User: The target is a glutathione S-transferase from Pseudomonadota.

Target sequence: MARIGAPPAARDDVVHAVHERIAFCWAHMDSRLSPGSYLLGDALTVLDLYVTVVSRFGPWRARFCEVAPRMAPVVRRVDNEPRLQAFWRERFALE

Starting binder: MFDEEDFIELFDAFEEAREKKDVTVLKEPLSRQIDKVTKDEEEKKELKEFFDELSDLIEELFFS

The predicted pose of the binder on its target:
Amino acid sequence: MARIGAPPAARDDVVHAVHERIAFCWAHMDSRLSPGSYLLGDALTVLDLYVTVVSRFGPWRARFCEVAPRMAPVVRRVDNEPRLQAFWRERFALE
Amino acid sequence: MFDEEDFIELFDAFEEAREKKDVTVLKEPLSRQIDKVTKDEEEKKELKEFFDELSDLIEELFFS
């Protein structure tokens, strides 16, 4: 794959800077937590929900998974959490 | 412990944040949940600082 992008618009530099600050925040949090099946251990909490939703905003989920390798499996698990599927379907449908 | 009422509260807060275009409405509900899920004073402080900073950055991203 050899796609070469067009030059970014001027606003892309500002958005990129904010994305990198967010990525740094994720990386710092990842360095301080010791996740188990979930962020704080073996029990699903509201913090797992928050991180799972917000990690898709910016930077993209792929960047989150790069900078937060210990939290990455947690958000993937929560994406597929059976107890939350009705919430995902009902509250975030058509976004 | 999984508490559906707490999850519903956070989902409602996300909806409110989207409707009002104001992610800072999430700070207080999230702070209360941090107090419930950990007993470690240092961990509480770190988590609140992480999530407060993150909320401010998300606000800057969407509403700057």
């Amino acid at each position: 794959m050899a796609r070469i992008g067009a030059p970014p618009a001027a606003r892309d530099d500002v958005v990129h800077a904010v994305h990198e600050r967010i990525a740094f925040c994720w990386a710092h949090m990842d360095s301080r937590l010791s996740p188990g099946s979930y962020l704080l251990g073996d029990a699903l909490t509201v913090l797992d929900l928050y991180v799972t939703v917000v990690s898709r905003f910016g930077p993209w989920r792929a960047r989150f998974c790069e900078v937060a390798p210990r939290m990455a499996p947690v958000v993937r698990r929560v994406d597929n959490e059976p107890r939350l599927q009705a919430f995902w379907r009902e509250r975030f449908a058509l976004e | 412990m999984f508490d559906e009422e707490d999850f519903i509260e956070l989902f409602d807060a996300f909806e409110e944040a989207r409707e009002k275009k104001d992610v800072t409405v999430l700070k207080e509900p999230l702070s209360r949940q941090i107090d419930k899920v950990t007993k470690d004073e240092e961990e509480k402080k770190e988590l609140k600082e992480f999530f407060d900073e993150l909320s401010d950055l998300i606000e800057e991203l969407f509403f700057s």

All structures and binding outcomes here are computed predictions, not measurements.

The first design makes L10I and L57K. Binder L10 rests against target V46, L49 and Y50, and L57 against target R21 and I22. What happens?

Reply: It scores far below the starting binder, which stays the parent. No reliable pose emerges, so the new contacts are unknown. Lysine near target R21 could be repelled, but neither edit is isolated.

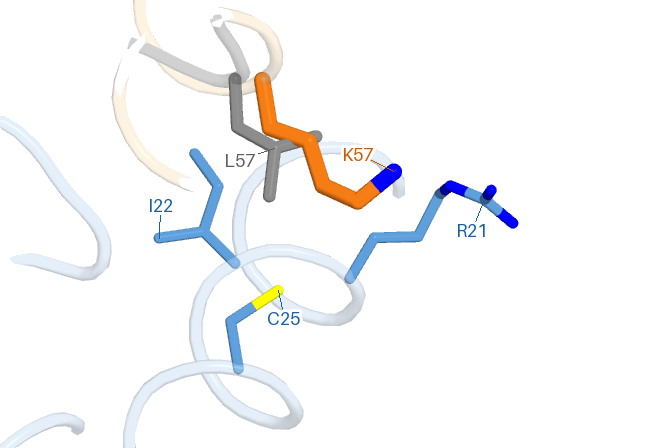
L57K near target R21, I22 and C25, with the old side chain gray, the new one orange and target residues blue. Throughout, dashed lines are the polar contacts of just the one model drawn; the text goes by what most predictions agree on, which may be fewer bonds.

User: What about D12M with L54I? D12 forms a salt bridge with target R91, and L54 touches target C25, W26 and V54.

Reply: This design is predicted to bind worse, so the parent stays. M12 finds no lasting contact, and I54 keeps C25 and W26 but leaves V54. Losing the charge pair may be the cost.

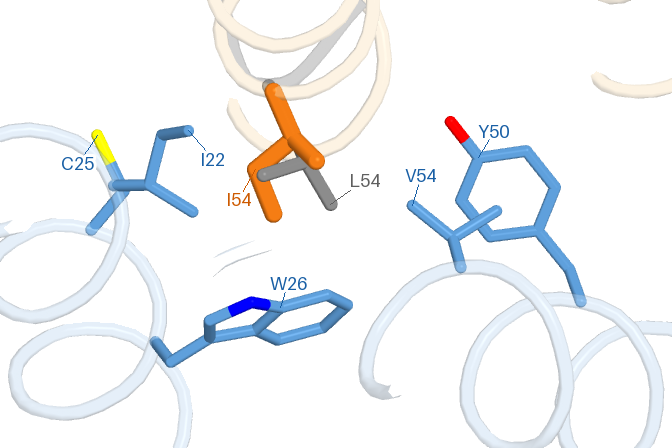
L54I beside target C25, W26 and V54.

User: And E15D with E46L? E15 only grazes target R91, while E46 makes a salt bridge with target R32.

Reply: It scores above the parent and replaces it. The shorter D15 joins D12 in pairing with R91, and L46 lies against R32, whose long side chain offers nonpolar surface. Either edit could explain the gain.

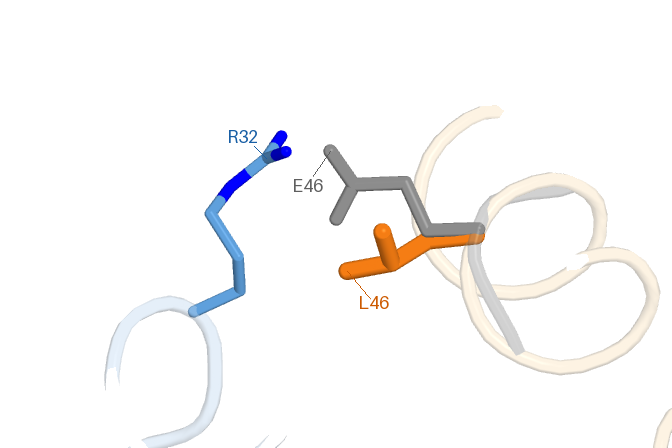
E46L beside target R32.

User: Next come F7E and F11Y. F7 contacts target L44, T45, V46, L49 and L84, and F11 contacts target L49, F87, W88, R91 and F92.

Reply: The pair is predicted to bind far worse and is dropped. E7 merely brushes L84, and Y11 touches only L84 and F87. This largely hydrophobic patch probably has little to offer a charge or a hydroxyl.

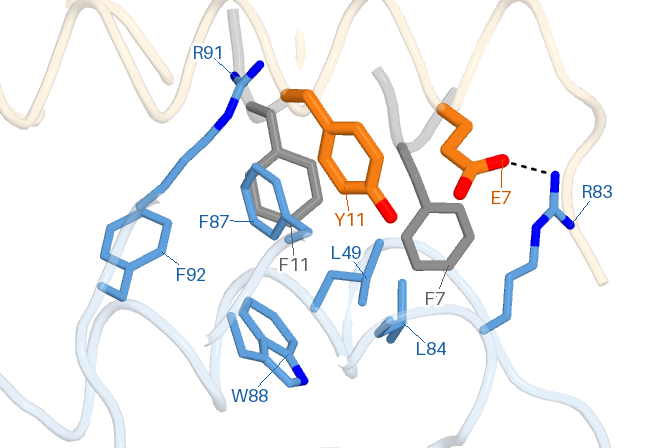
F7E and F11Y near target L49, L84, F87 and F92.

User: How does P29V with L54I fare? P29 has no lasting target contact, and L54 now touches target C25 and W26.

Reply: It scores above the parent, and both edits carry forward. V29 stays off the target, while I54 adds target Y50, which binder L26 also reaches. Since L54I appeared in a weaker design too, removing proline from the second helix may be what helps, perhaps by steadying it.

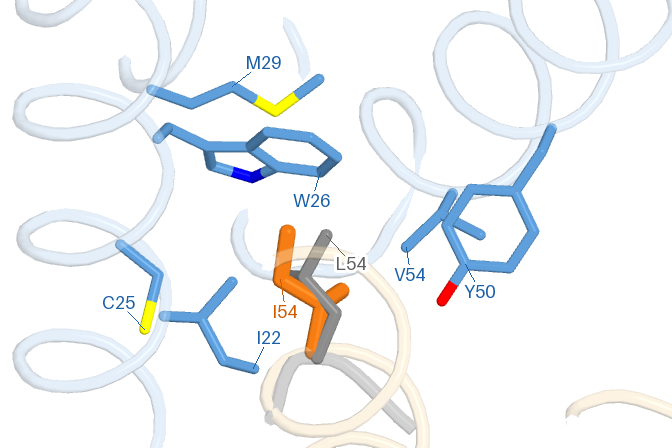
L54I near target C25, W26 and Y50.

User: Now L30I with L57K? L30 leans on target Y50, and L57 on target R21 and I22.

Reply: Binding is predicted to be worse, and the parent stands. I30 keeps Y50 and adds target L47. K57 retains both neighbors but brings its positive charge close to R21. Both designs with this lysine fall behind, which fits repulsion, though it never appears alone.

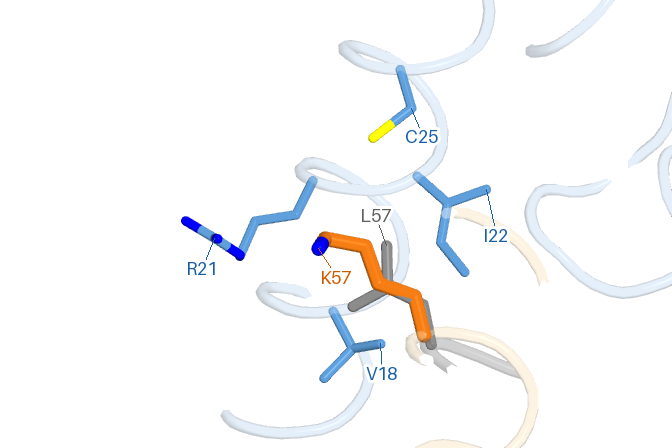
L57K beside target R21 and I22.

User: What of R18L and F63E? Neither old residue holds a steady contact with the target.

Reply: The design scores about level with the parent, which is kept. Neither new side chain engages the target, probably explaining why such different chemistry matters so little.

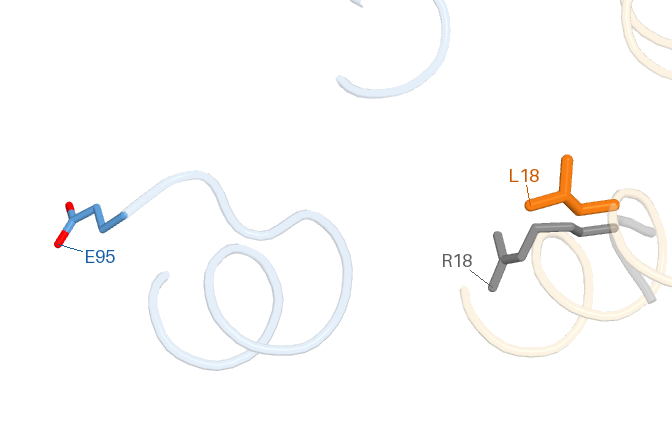
R18L with target E95.

User: Consider F11V and S55T. F11 sits against target L49, F87, W88, R91 and F92, and S55 hydrogen-bonds to target Y50.

Reply: This one is predicted to bind better and becomes the parent. V11 gives up W88 but keeps the rest. T55 preserves a hydrogen bond to Y50, although a backbone-mediated one disappears. The contacts don't explain the gain, but position 11 evidently can do without a ring.

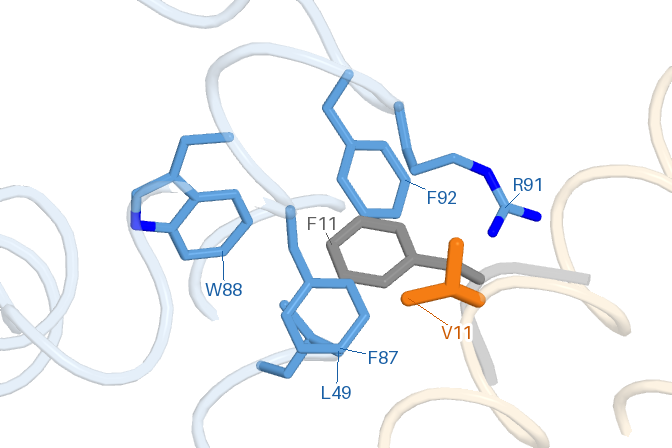
F11V among target L49, F87, W88, R91 and F92.

User: And T55F with L61Y? T55 hydrogen-bonds to target Y50, and L61 meets target V18, H19 and W60.

Reply: It scores far below the parent and is set aside. F55 trades the hydrogen bond for contact with target V54, and Y61 keeps only V18. Even distant binder F7 loses contacts, suggesting that the added bulk shifts the whole binder.

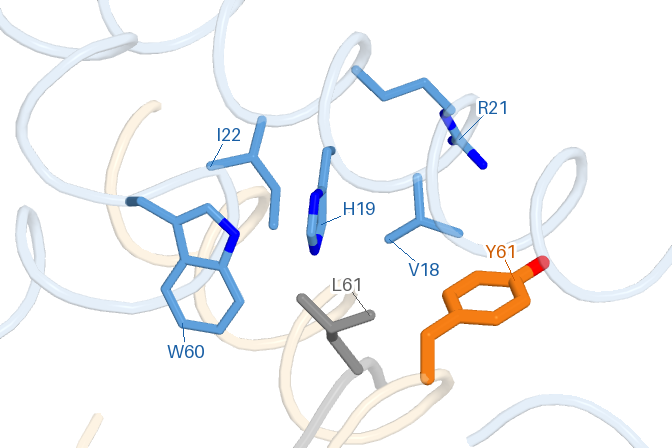
L61Y near target V18, H19 and W60.

User: What do D12Q and I54L do? D12 pairs with target R91, and I54 touches target C25, W26 and Y50.

Reply: Predicted binding is about the same, so the parent remains. Q12 lets go of the target, while L54 keeps those neighbors and adds target M29. D15, absent when D12M was tried, may now be enough to hold R91.

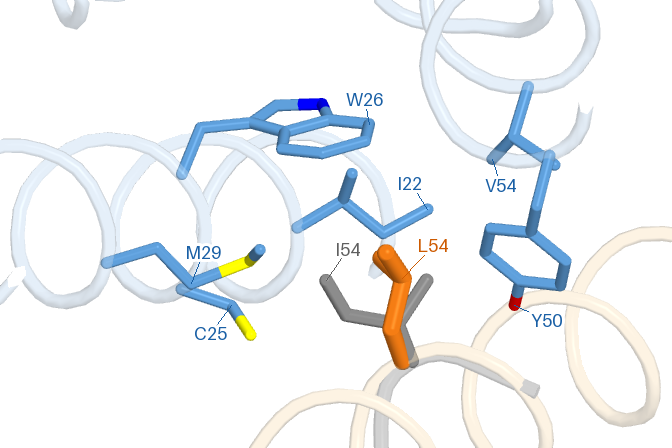
I54L near target C25, W26, M29 and Y50.

User: Next are F2L and L57A. F2 lies against target L44 and R83, and L57 against target R21 and I22.

Reply: The design scores below the parent and is not kept. L2 leaves R83, touches L44 and target L49, and makes a backbone hydrogen bond with L44. A57 reaches only I22. Binder F7, I8 and F14 also lose contacts, so the smaller side chains may loosen the fit.

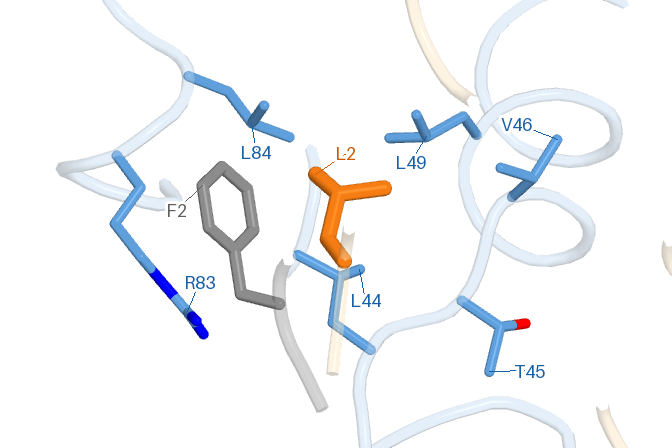
F2L near target L44, L49 and R83.

User: How about F51W and E53A? F51 nestles among target M29, L47, Y50 and V51, and E53 touches target C25.

Reply: Together they are predicted to bind far worse, leaving the parent in place. W51 keeps those contacts and adds target L39, while A53 hardly reaches C25. Binder F50 loses target R32, and I54 loses Y50. The larger ring may push its neighbors out of position despite touching more itself.

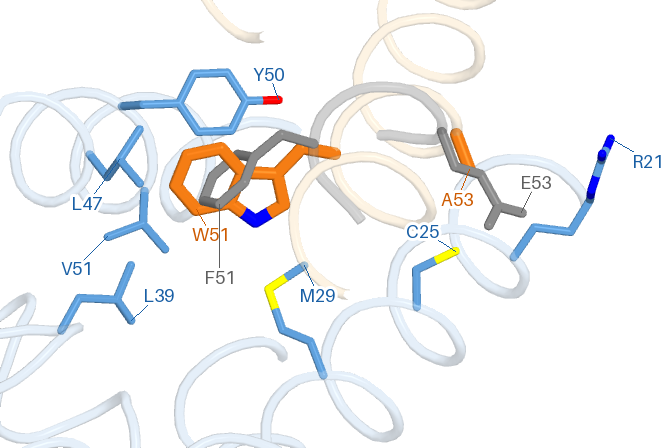
F51W and E53A near target C25, M29, L39, L47 and Y50.

User: And L10W with T55M? L10 contacts target V46, L49 and Y50, and T55 hydrogen-bonds to that same Y50.

Reply: This design falls far below the parent in score and is discarded. W10 leaves V46 and L49 for target V53 and V54, and binder F14 loses Y50, which suggests crowding. M55 has no lasting contact. As with T55F, the hydroxyl is gone, though another edit again shares the blame.

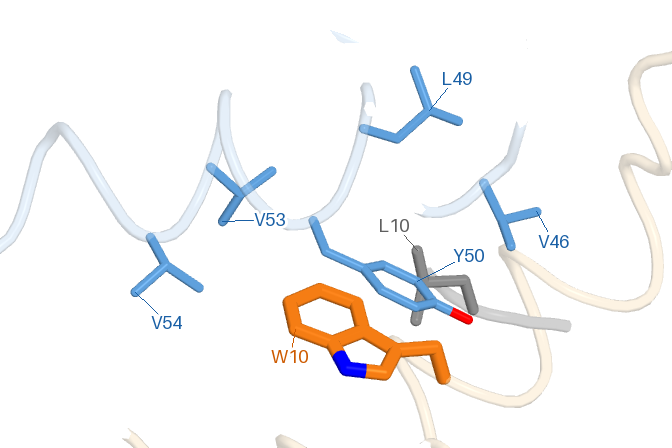
L10W near target V46, L49, Y50, V53 and V54.

User: What happens with F2Y and I8R? F2 touches target L44 and R83, and I8 touches target F87.

Reply: The score is essentially unchanged, as is the parent. Y2 keeps both contacts and adds a hydrogen bond to the backbone of R83. R8 still lies against F87, presumably through its nonpolar stem. Preserved packing may explain the tolerance.

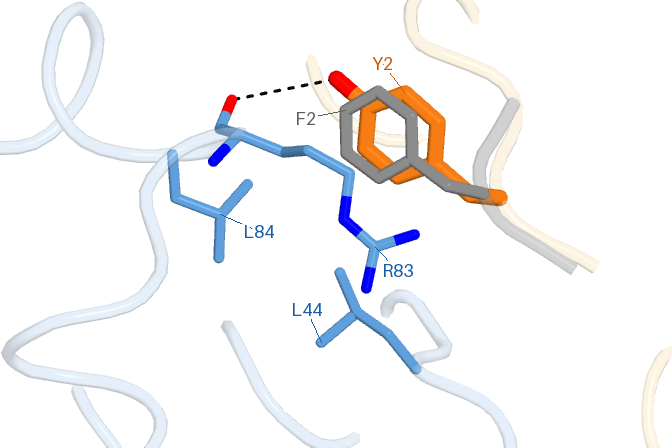
F2Y beside target L44, R83 and L84.

User: Now D12N and I58V? D12 has its salt bridge to target R91, and I58 rests on target V54 and F57.

Reply: It is predicted to bind about as well as the parent, which stays. N12 hydrogen-bonds to R91, and the shorter V58 keeps only F57. Again, D15 may cover for the missing charge.

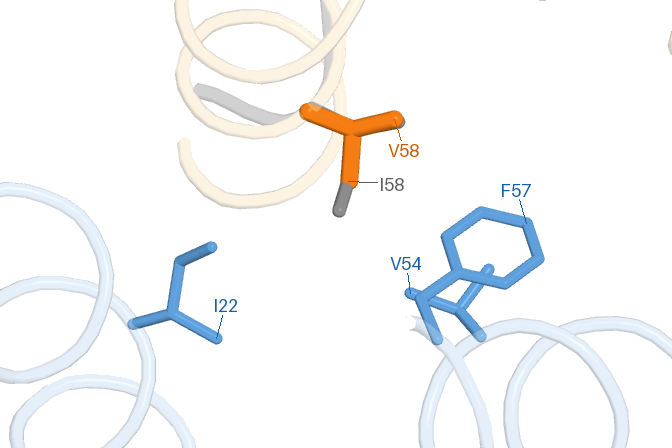
I58V near target V54 and F57.

User: What about D15E with I54M? D15 pairs with target R91, and I54 contacts target C25, W26 and Y50.

Reply: The two designs score about alike, so the parent is retained. E15 only grazes R91, but D12 remains available to it. M54 adds target I22 and V54 with no net gain, suggesting that this site accepts several medium-sized hydrophobic shapes.

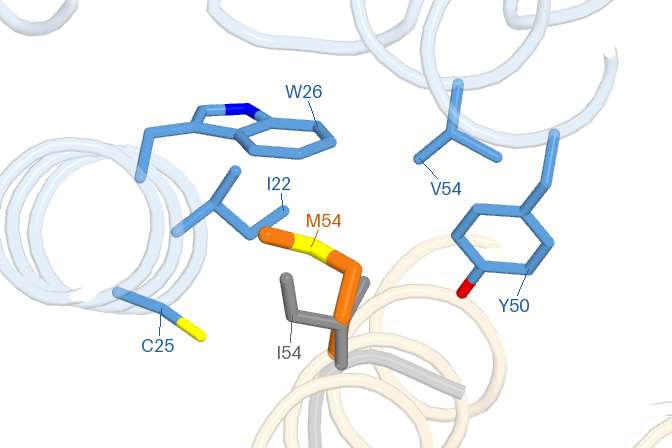
I54M among target I22, C25, W26, Y50 and V54.

User: And L47P with I54F? Binder L47 touches target L33 and L40, and I54 touches target C25, W26 and Y50.

Reply: It is predicted to bind far worse and is rejected. No dependable pose is found, leaving no contacts to interpret. Proline could disrupt the third helix, and phenylalanine could overfill the site at 54.

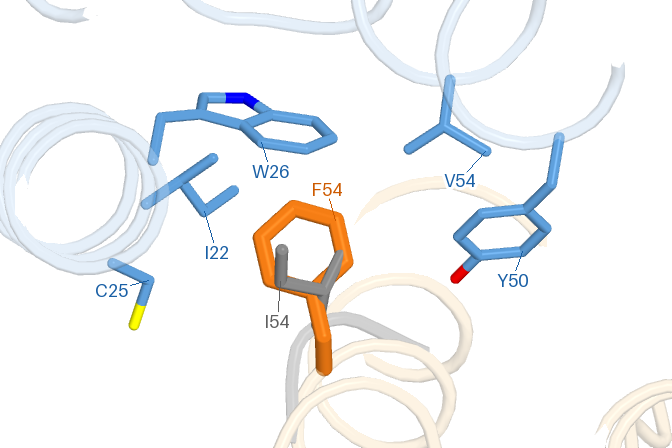
I54F near target C25, W26 and Y50.

User: Which design is best overall, and what does this target want?

Reply: The best carries F11V, E15D, P29V, E46L, L54I and S55T. It is predicted to bind far better than the start, with a confidently modelled interface.

Final binder: MFDEEDFIELVDAFDEAREKKDVTVLKEVLSRQIDKVTKDEEEKKLLKEFFDEITDLIEELFFS

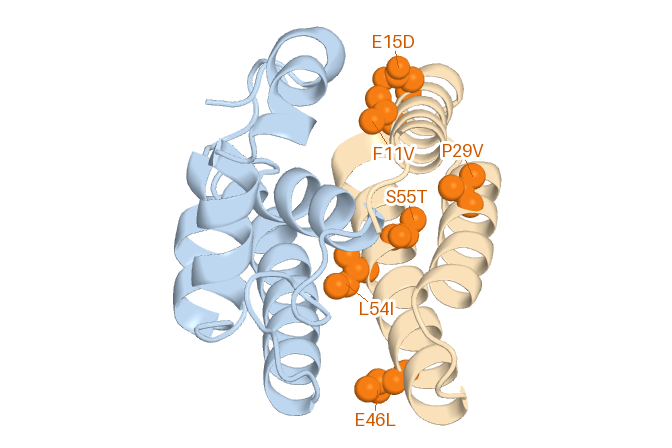
The final complex, with the target pale blue, the binder pale orange and the changed side chains as orange spheres.

The predictions favor a broad hydrophobic face with closely fitted side chains, although paired edits make each position's role an inference. On the binder's first helix, F7, L10, V11 and F14 cover the target surface around V46, L49, Y50, F87 and F92, with an aromatic at 2 against target L44 and R83. At least one aspartate at 12 or 15 is favored for target R91. Binder L30, I34 and V37 add nonpolar contacts from the second helix.

On the third helix, the predictions favor phenylalanine at 50 and 51 by target M29, and isoleucine, leucine or methionine at 54 by target C25 and W26. Position 55 suits a small hydroxyl side chain for target Y50, while leucines at 57 and 61 cover target I22 and V18.

They disfavor designs with bulkier rings at 10, 51, 54, 55 or 61, a charge at 7 together with tyrosine at 11, lysine or alanine at 57, or proline within the third helix. Extra contacts alone do not ensure better predicted binding.